Side chains at the interface of a minibinder and an OB-fold protein

The target, an OB-fold nucleic acid binding domain-containing protein from Enterobacteriaceae: RYEDRTQLYKIGDLLPAIYATVEGEVLNCNISFGGRRMMTCQISDGTGILTMRFFNFNAAMKNSLATGRRVTAYGEIKRGNHGAEIIH

The starting minibinder, 76 residues long: MSPIEMLKELIRQYKNGEVSKAEGRKRLLEIFELAFPGEEQLINAMREGVEKAKSFSKKRVIDFFEDVLDHIKENQ

A model of the two together, with the target as the first chain:
């Protein structure tokens, strides 16, 4: 099922199984190791917190997700342990 | 030797049975600290990953070491 990639959703309005574009401020972005490395980034637009998980990432992506940066993200919304998430 | 070359050598030694899993984990962390000096949050994340690796099979340890090698290559 397709969603219009130009439609900006509030994070608090996100529902699982939709594709959404959101804009928010990075709260934190951390890398974990052990098994496949993963980068986990949380962003907020004041209405909720969205978790983004990356398994393919590089230094440029990490730098673009520094705390306080305003970012735009697109993907399928899934329900994770800490609320809505996008897995990249 | 660069951290990249050190880790390539560690992987080779581990594959060949020249280094134990415990010693391999210790050396991996040392190499990572040389690659990212002073990056305490990142180093702590690696310490946690090394701890998880205690329970890994030989194959999974090799995969873990290769994944760390890729990280160093992409972030230096």
């Amino acid at each position: 099922r397709y969603e219009d990639r130009t439609q900006l959703y509030k994070i608090g309005d996100l529902l699982p199984a939709i594709y959404a574009t959101v804009e928010g401020e990075v709260l934190n972005c951390n890398i974990s190791f052990g098994g496949r490395r993963m980068m986990t980034c949380q962003i907020s637009d004041g209405t909720g917190i969205l978790t983004m998980r990356f398994f393919n990432f590089n230094a440029a992506m990490k730098n673009s997700l520094a705390t306080g940066r305003r970012v735009t993200a697109y993907g399928e919304i899934k329900r994770g342990n800490h609320g809505a998430e996008i897995i990249h | 030797m660069s951290p990249i070359e050190m880790l390539k050598e560690l992987i080779r030694q581990y594959k060949n049975g020249e280094v134990s899993k415990a010693e391999g984990r210790k050396r991996l962390l040392e190499i990572f600290e040389l690659a990212f000096p002073g990056e305490e949050q990142l180093i702590n994340a690696m310490r946690e990953g090394v701890e998880k690796a205690k329970s890994f099979s030989k194959k999974r340890v090799i995969d873990f070491f290769e994944d760390v090698l890729d990280h160093i290559k992409e972030n230096q």

The site spanned a target strand (C29 to S32), the loop after it (F33, G34, G35, R37), and a second loop and helix (F57, N58, A59, K62, N63). All structures and binding outcomes here came from computation, and none was measured.

At the start, binder residues F32, L42, A45, M46, F64 and H71 surrounded target F33, while the binder's D67 and E74 formed salt bridges with target R37. Each mutant was made from the best design so far, called the template. Residues below belong to the binder unless marked as the target's.

1. K52G with F56N ranked worse than the starting template. K52, in helix 3, had hydrogen-bonded to the backbone of target F33, and loop residue F56 had rested against target G34 and G35. The mutant could not be placed reliably, so losing those side-chain contacts was only a likely explanation.

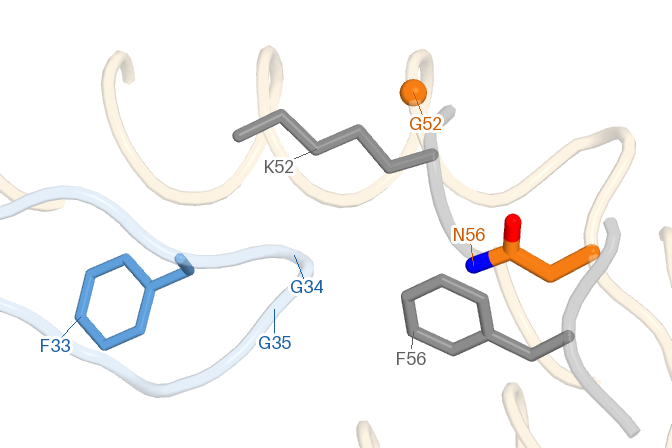
K52G and F56N near target F33, G34 and G35, with old side chains gray, new ones orange and target residues blue. Here and below, any dashes link polar atoms that lie close in one sampled model; only those that persist from model to model count as bonds in the text.

2. M46V with E74W was expected to be a far weaker binder. M46 had touched target F33, and E74, in helix 4, had paired with target R37. The new pose was uncertain, but valine has less reach than methionine, and tryptophan cannot form a salt bridge.

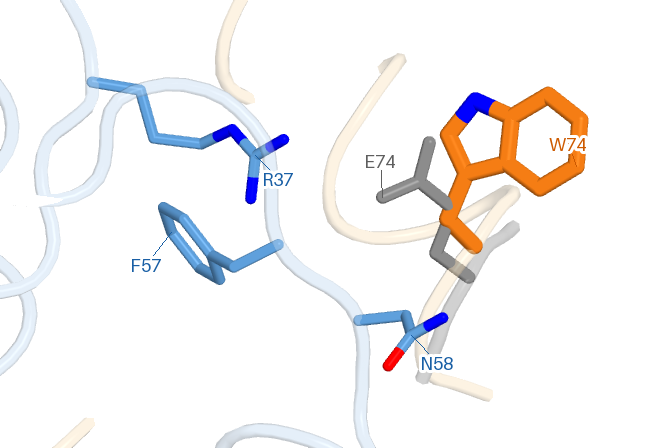
E74W beside target R37, F57 and N58.

3. The mutant carrying F56L and F64T ranked worse. The two rings had covered target F33 to G35, where glycines leave the backbone exposed. Smaller side chains may have covered it less well, though no dependable pose emerged.

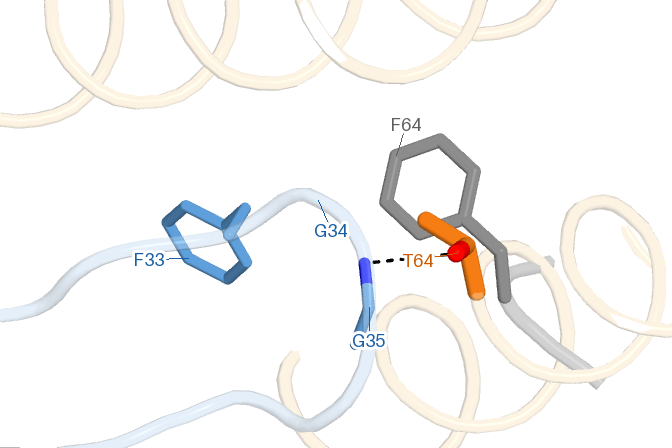
F64T with target F33, G34 and G35.

4. H71F with N75D ranked far better and became the template. In helix 4, H71 had contacted target I31, F33 and R37. F71 gave up target I31 but added target F57, N58 and A59, plausibly because a nonpolar ring suited the space between the target's phenylalanines. D75, like N75, only grazed the target. Elsewhere, E39 gained a salt bridge to target K62, A45 met target I31, and Q41 moved its hydrogen bond from target N30 to the backbone of target C29. Neither edit was tested alone.

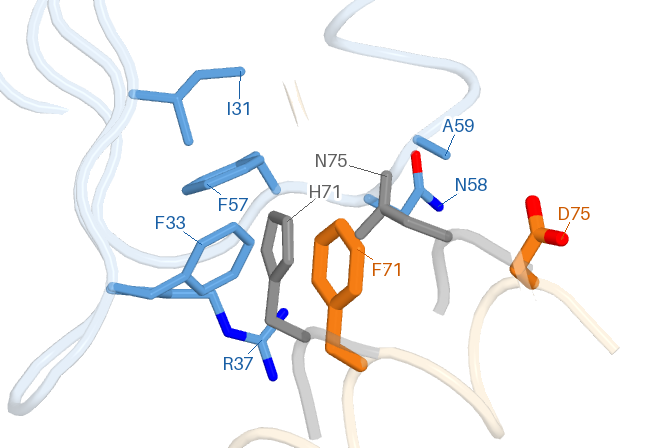
H71F and N75D among target I31, F33, R37, F57, N58 and A59.

5. Combining E39K and F64L gave a worse rank than the new template. Reversing the charge at loop position 39 removed the salt bridge to target K62 and probably added repulsion. L64 only skimmed target G34, and both it and L42 lost contact with target F33.

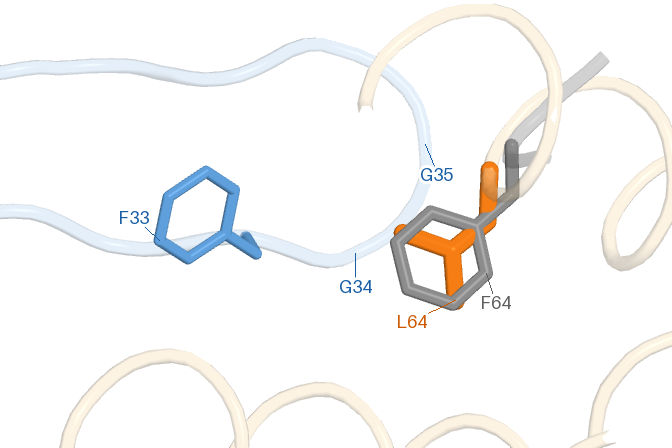
F64L next to target F33, G34 and G35.

6. A weaker binder was expected from M46F with E74L. F46 still met target F33, but uncharged L74 could not pair with target R37. The E39 bridge to target K62 and the backbone hydrogen bond between D67 and target R37 also went, apparently outweighing new hydrogen bonds to target K62 and N63.

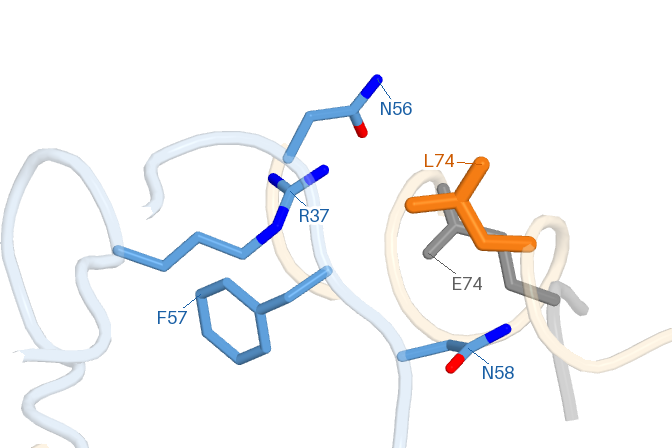
E74L near target R37, F57 and N58.

7. F71W with E74D ranked far worse. W71 kept most of the ring's contacts and hydrogen-bonded to the backbone of target F57. D74 kept the charge but lost the salt bridge to target R37, suggesting that glutamate's length mattered. The larger ring may also have contributed.

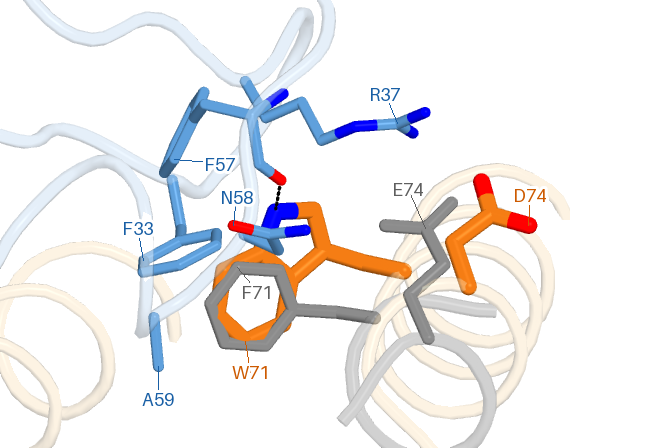
F71W and E74D with target F33, R37, F57, N58 and A59.

8. Together, F36W and F71S were expected to make a much weaker binder. Loop residue F36 had only brushed target A59, whereas F71 had spanned both target loops. Serine probably left that space unfilled, although the mutant's placement was unreliable.

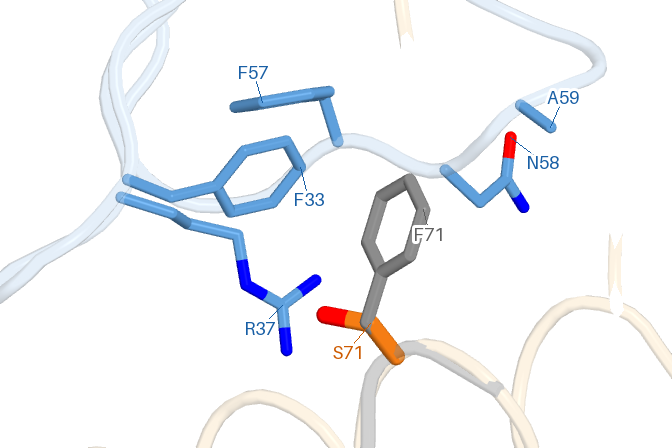
F71S, overlaid on the template's pose, near target F33, R37 and F57.

9. G49Q with D67Y ranked far worse. G49 had lain at the edge of target F33 and G34, and D67 had held target R37 through a salt bridge and a backbone hydrogen bond. Crowding and the lost charge were both plausible causes, with no trustworthy pose to separate them.

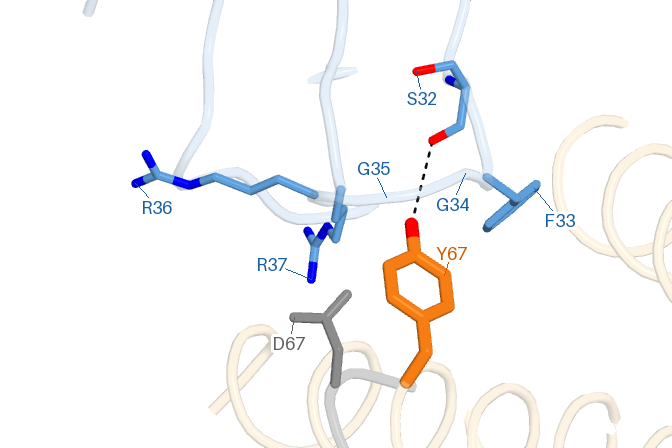
D67Y alongside target S32 to R37.

10. The F32W and E39L mutant ranked far worse. In helix 2, W32 lay against target F33 as F32 had. L39 lost the salt bridge to target K62 and found no lasting partner. A new hydrogen bond from Q41 to that lysine apparently did not compensate.

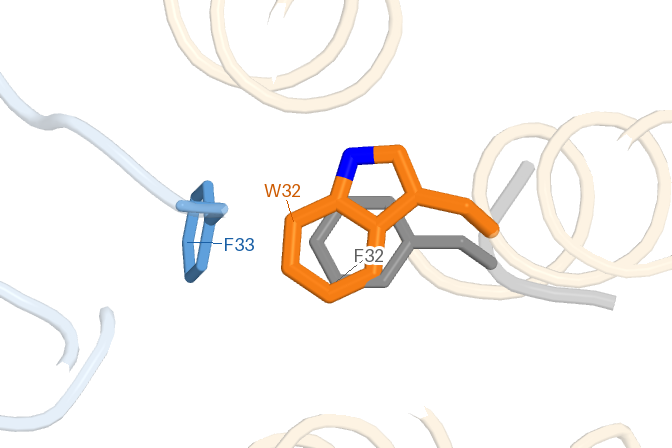
F32W beside target F33.

11. F36R with A45S was expected to be a far weaker binder. S45 replaced alanine's nonpolar contact with target I31 by a hydrogen bond to its backbone. R36 remained peripheral, but its positive charge may have disturbed the bridge between E39 and target K62, which disappeared.

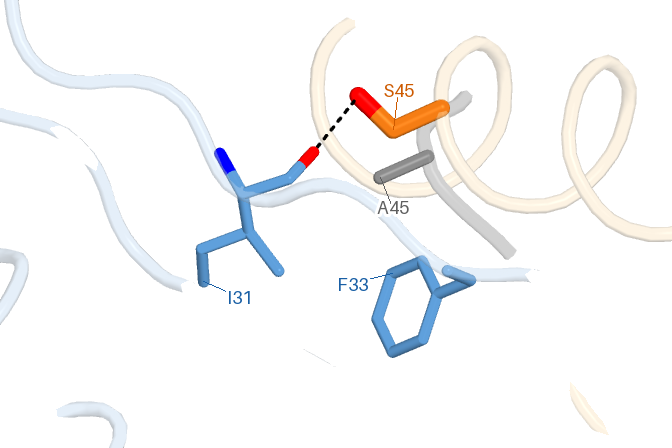
A45S with target I31 and F33.

12. E39D with F56H ranked better, and both edits entered the template. The shorter D39 kept the salt bridge to target K62. Where F56 had simply leaned on target G34, H56 hydrogen-bonded to its backbone, a reasonable match for an exposed glycine loop. Q41 also gained contact with target I31. Either edit could have supplied the gain.

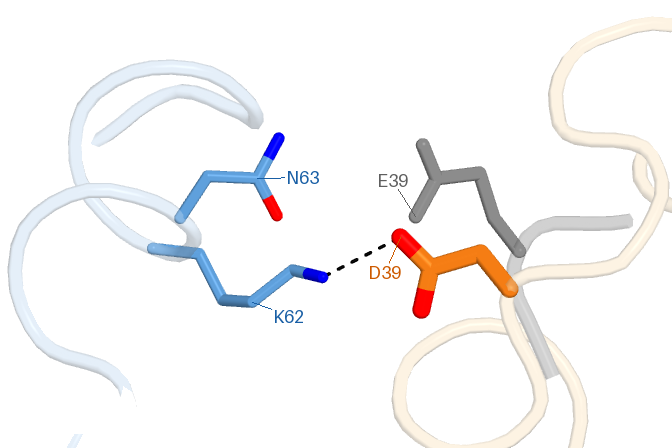
E39D near target K62 and N63.

13. Adding L42P and F71Y to this template ranked worse. P42 touched target I31 in place of target F33 and K62, and D39 lost its salt bridge. Y71 made broad contacts, including a hydrogen bond between its backbone and that of target A59, but left target R37. Proline may have distorted helix 3, though tyrosine could have shared the cost.

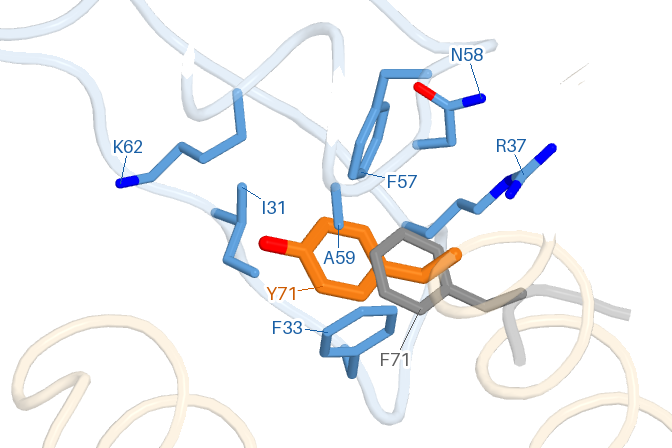
F71Y among target I31, F33, R37, F57, A59 and K62.

14. A much weaker binder was expected from A45N with F71L. N45 hydrogen-bonded to target N30 and the backbone of target I31, while Q41 lost its hold on that strand. L71 retained target F33 and R37 but no longer reached target F57, N58 or A59, suggesting that leucine was too small.

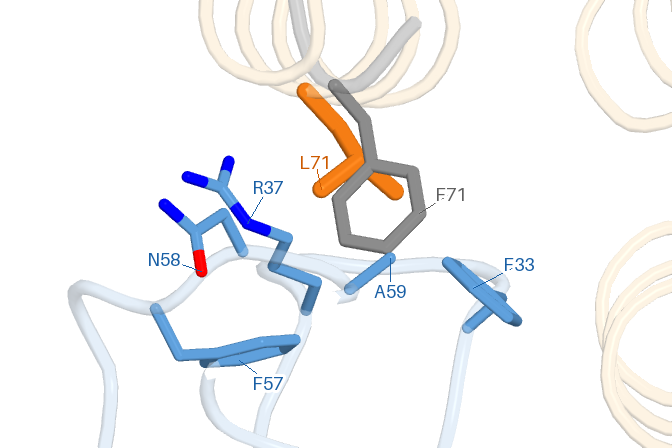
F71L with target F33, R37, F57, N58 and A59.

15. A45N, now paired with the reversion D75N, ranked far worse. N45 again bonded to the target strand, and N75 to the backbone of target A59. However, D39 lost its bridge to target K62, F36 left target A59 and Q41 left target I31. The added hydrogen bonds seemed to come at the expense of the surrounding fit.

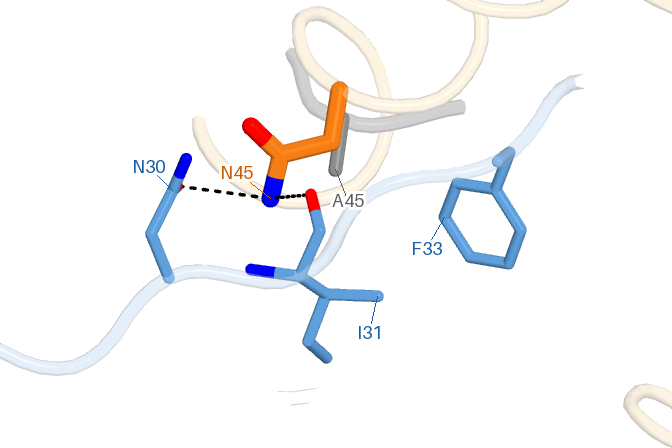
A45N beside target N30, I31 and F33.

16. F36Y with G49K ranked far worse. F36 had rested on target A59, and G49 had lightly touched target F33 and G34. No reliable pose was found. As with glutamine earlier, there may have been no room for a long side chain at 49.

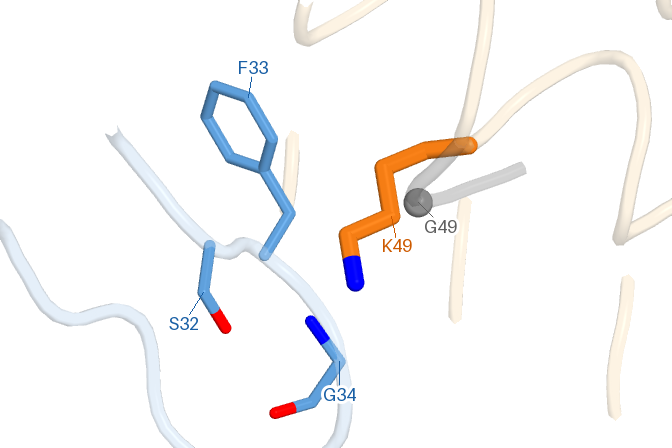
G49K near target S32, F33 and G34.

17. F32Y with F64N was expected to be a far weaker binder. Y32 stayed against target F33. N64 hydrogen-bonded to the backbone of target G34 but gave up target F33, and K52 lost its bond to that residue's backbone. A polar contact was probably a poor exchange for the ring.

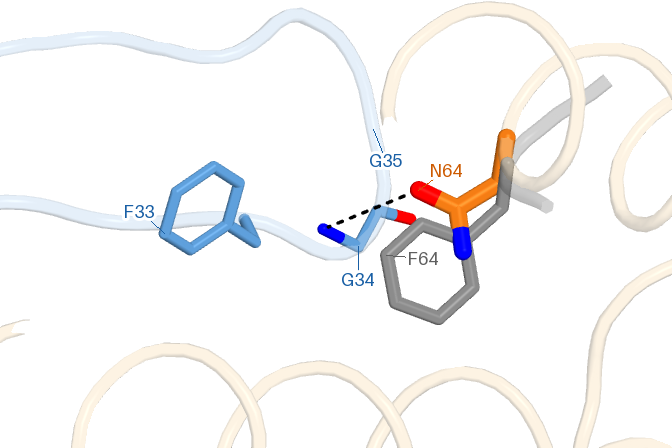
F64N with target F33, G34 and G35.

The best design overall was mutant 12, carrying E39D, F56H, H71F and N75D, and it ranked far better than the start: MSPIEMLKELIRQYKNGEVSKAEGRKRLLEIFELAFPGDEQLINAMREGVEKAKSHSKKRVIDFFEDVLDFIKEDQ

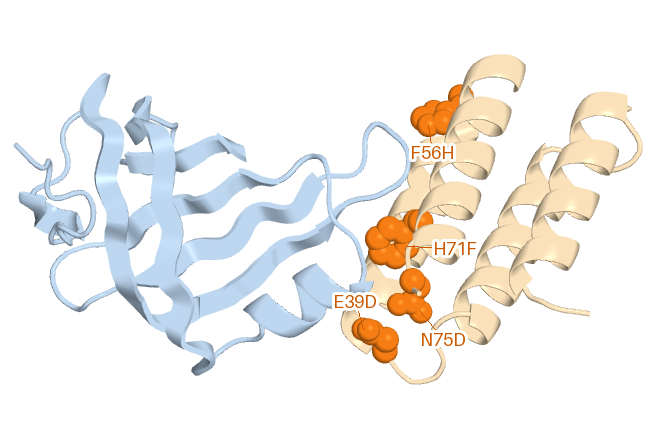
The final complex, with the target pale blue, the binder pale orange and side chains changed from the start as orange spheres.

The predictions favored a nonpolar pocket around target F33, built from F32, L42, A45, M46, F64 and F71. Phenylalanine at 71 also reached target F57 to A59, and mutants with serine, leucine, tyrosine or tryptophan there all ranked worse. Around the pocket, the favored design set acids against the target's positive charges: D67 and E74 at target R37, and D39 at target K62. Polar Q41, K52 and H56 bonded to the target backbone at C29, F33 and G34, respectively.

The predictions disfavored mutants that removed those acids, shortened E74, replaced the ring at 64, enlarged A45 or G49, or put proline at 42, even when new hydrogen bonds formed. Because the edits came in pairs, each preference at a single position remained an inference.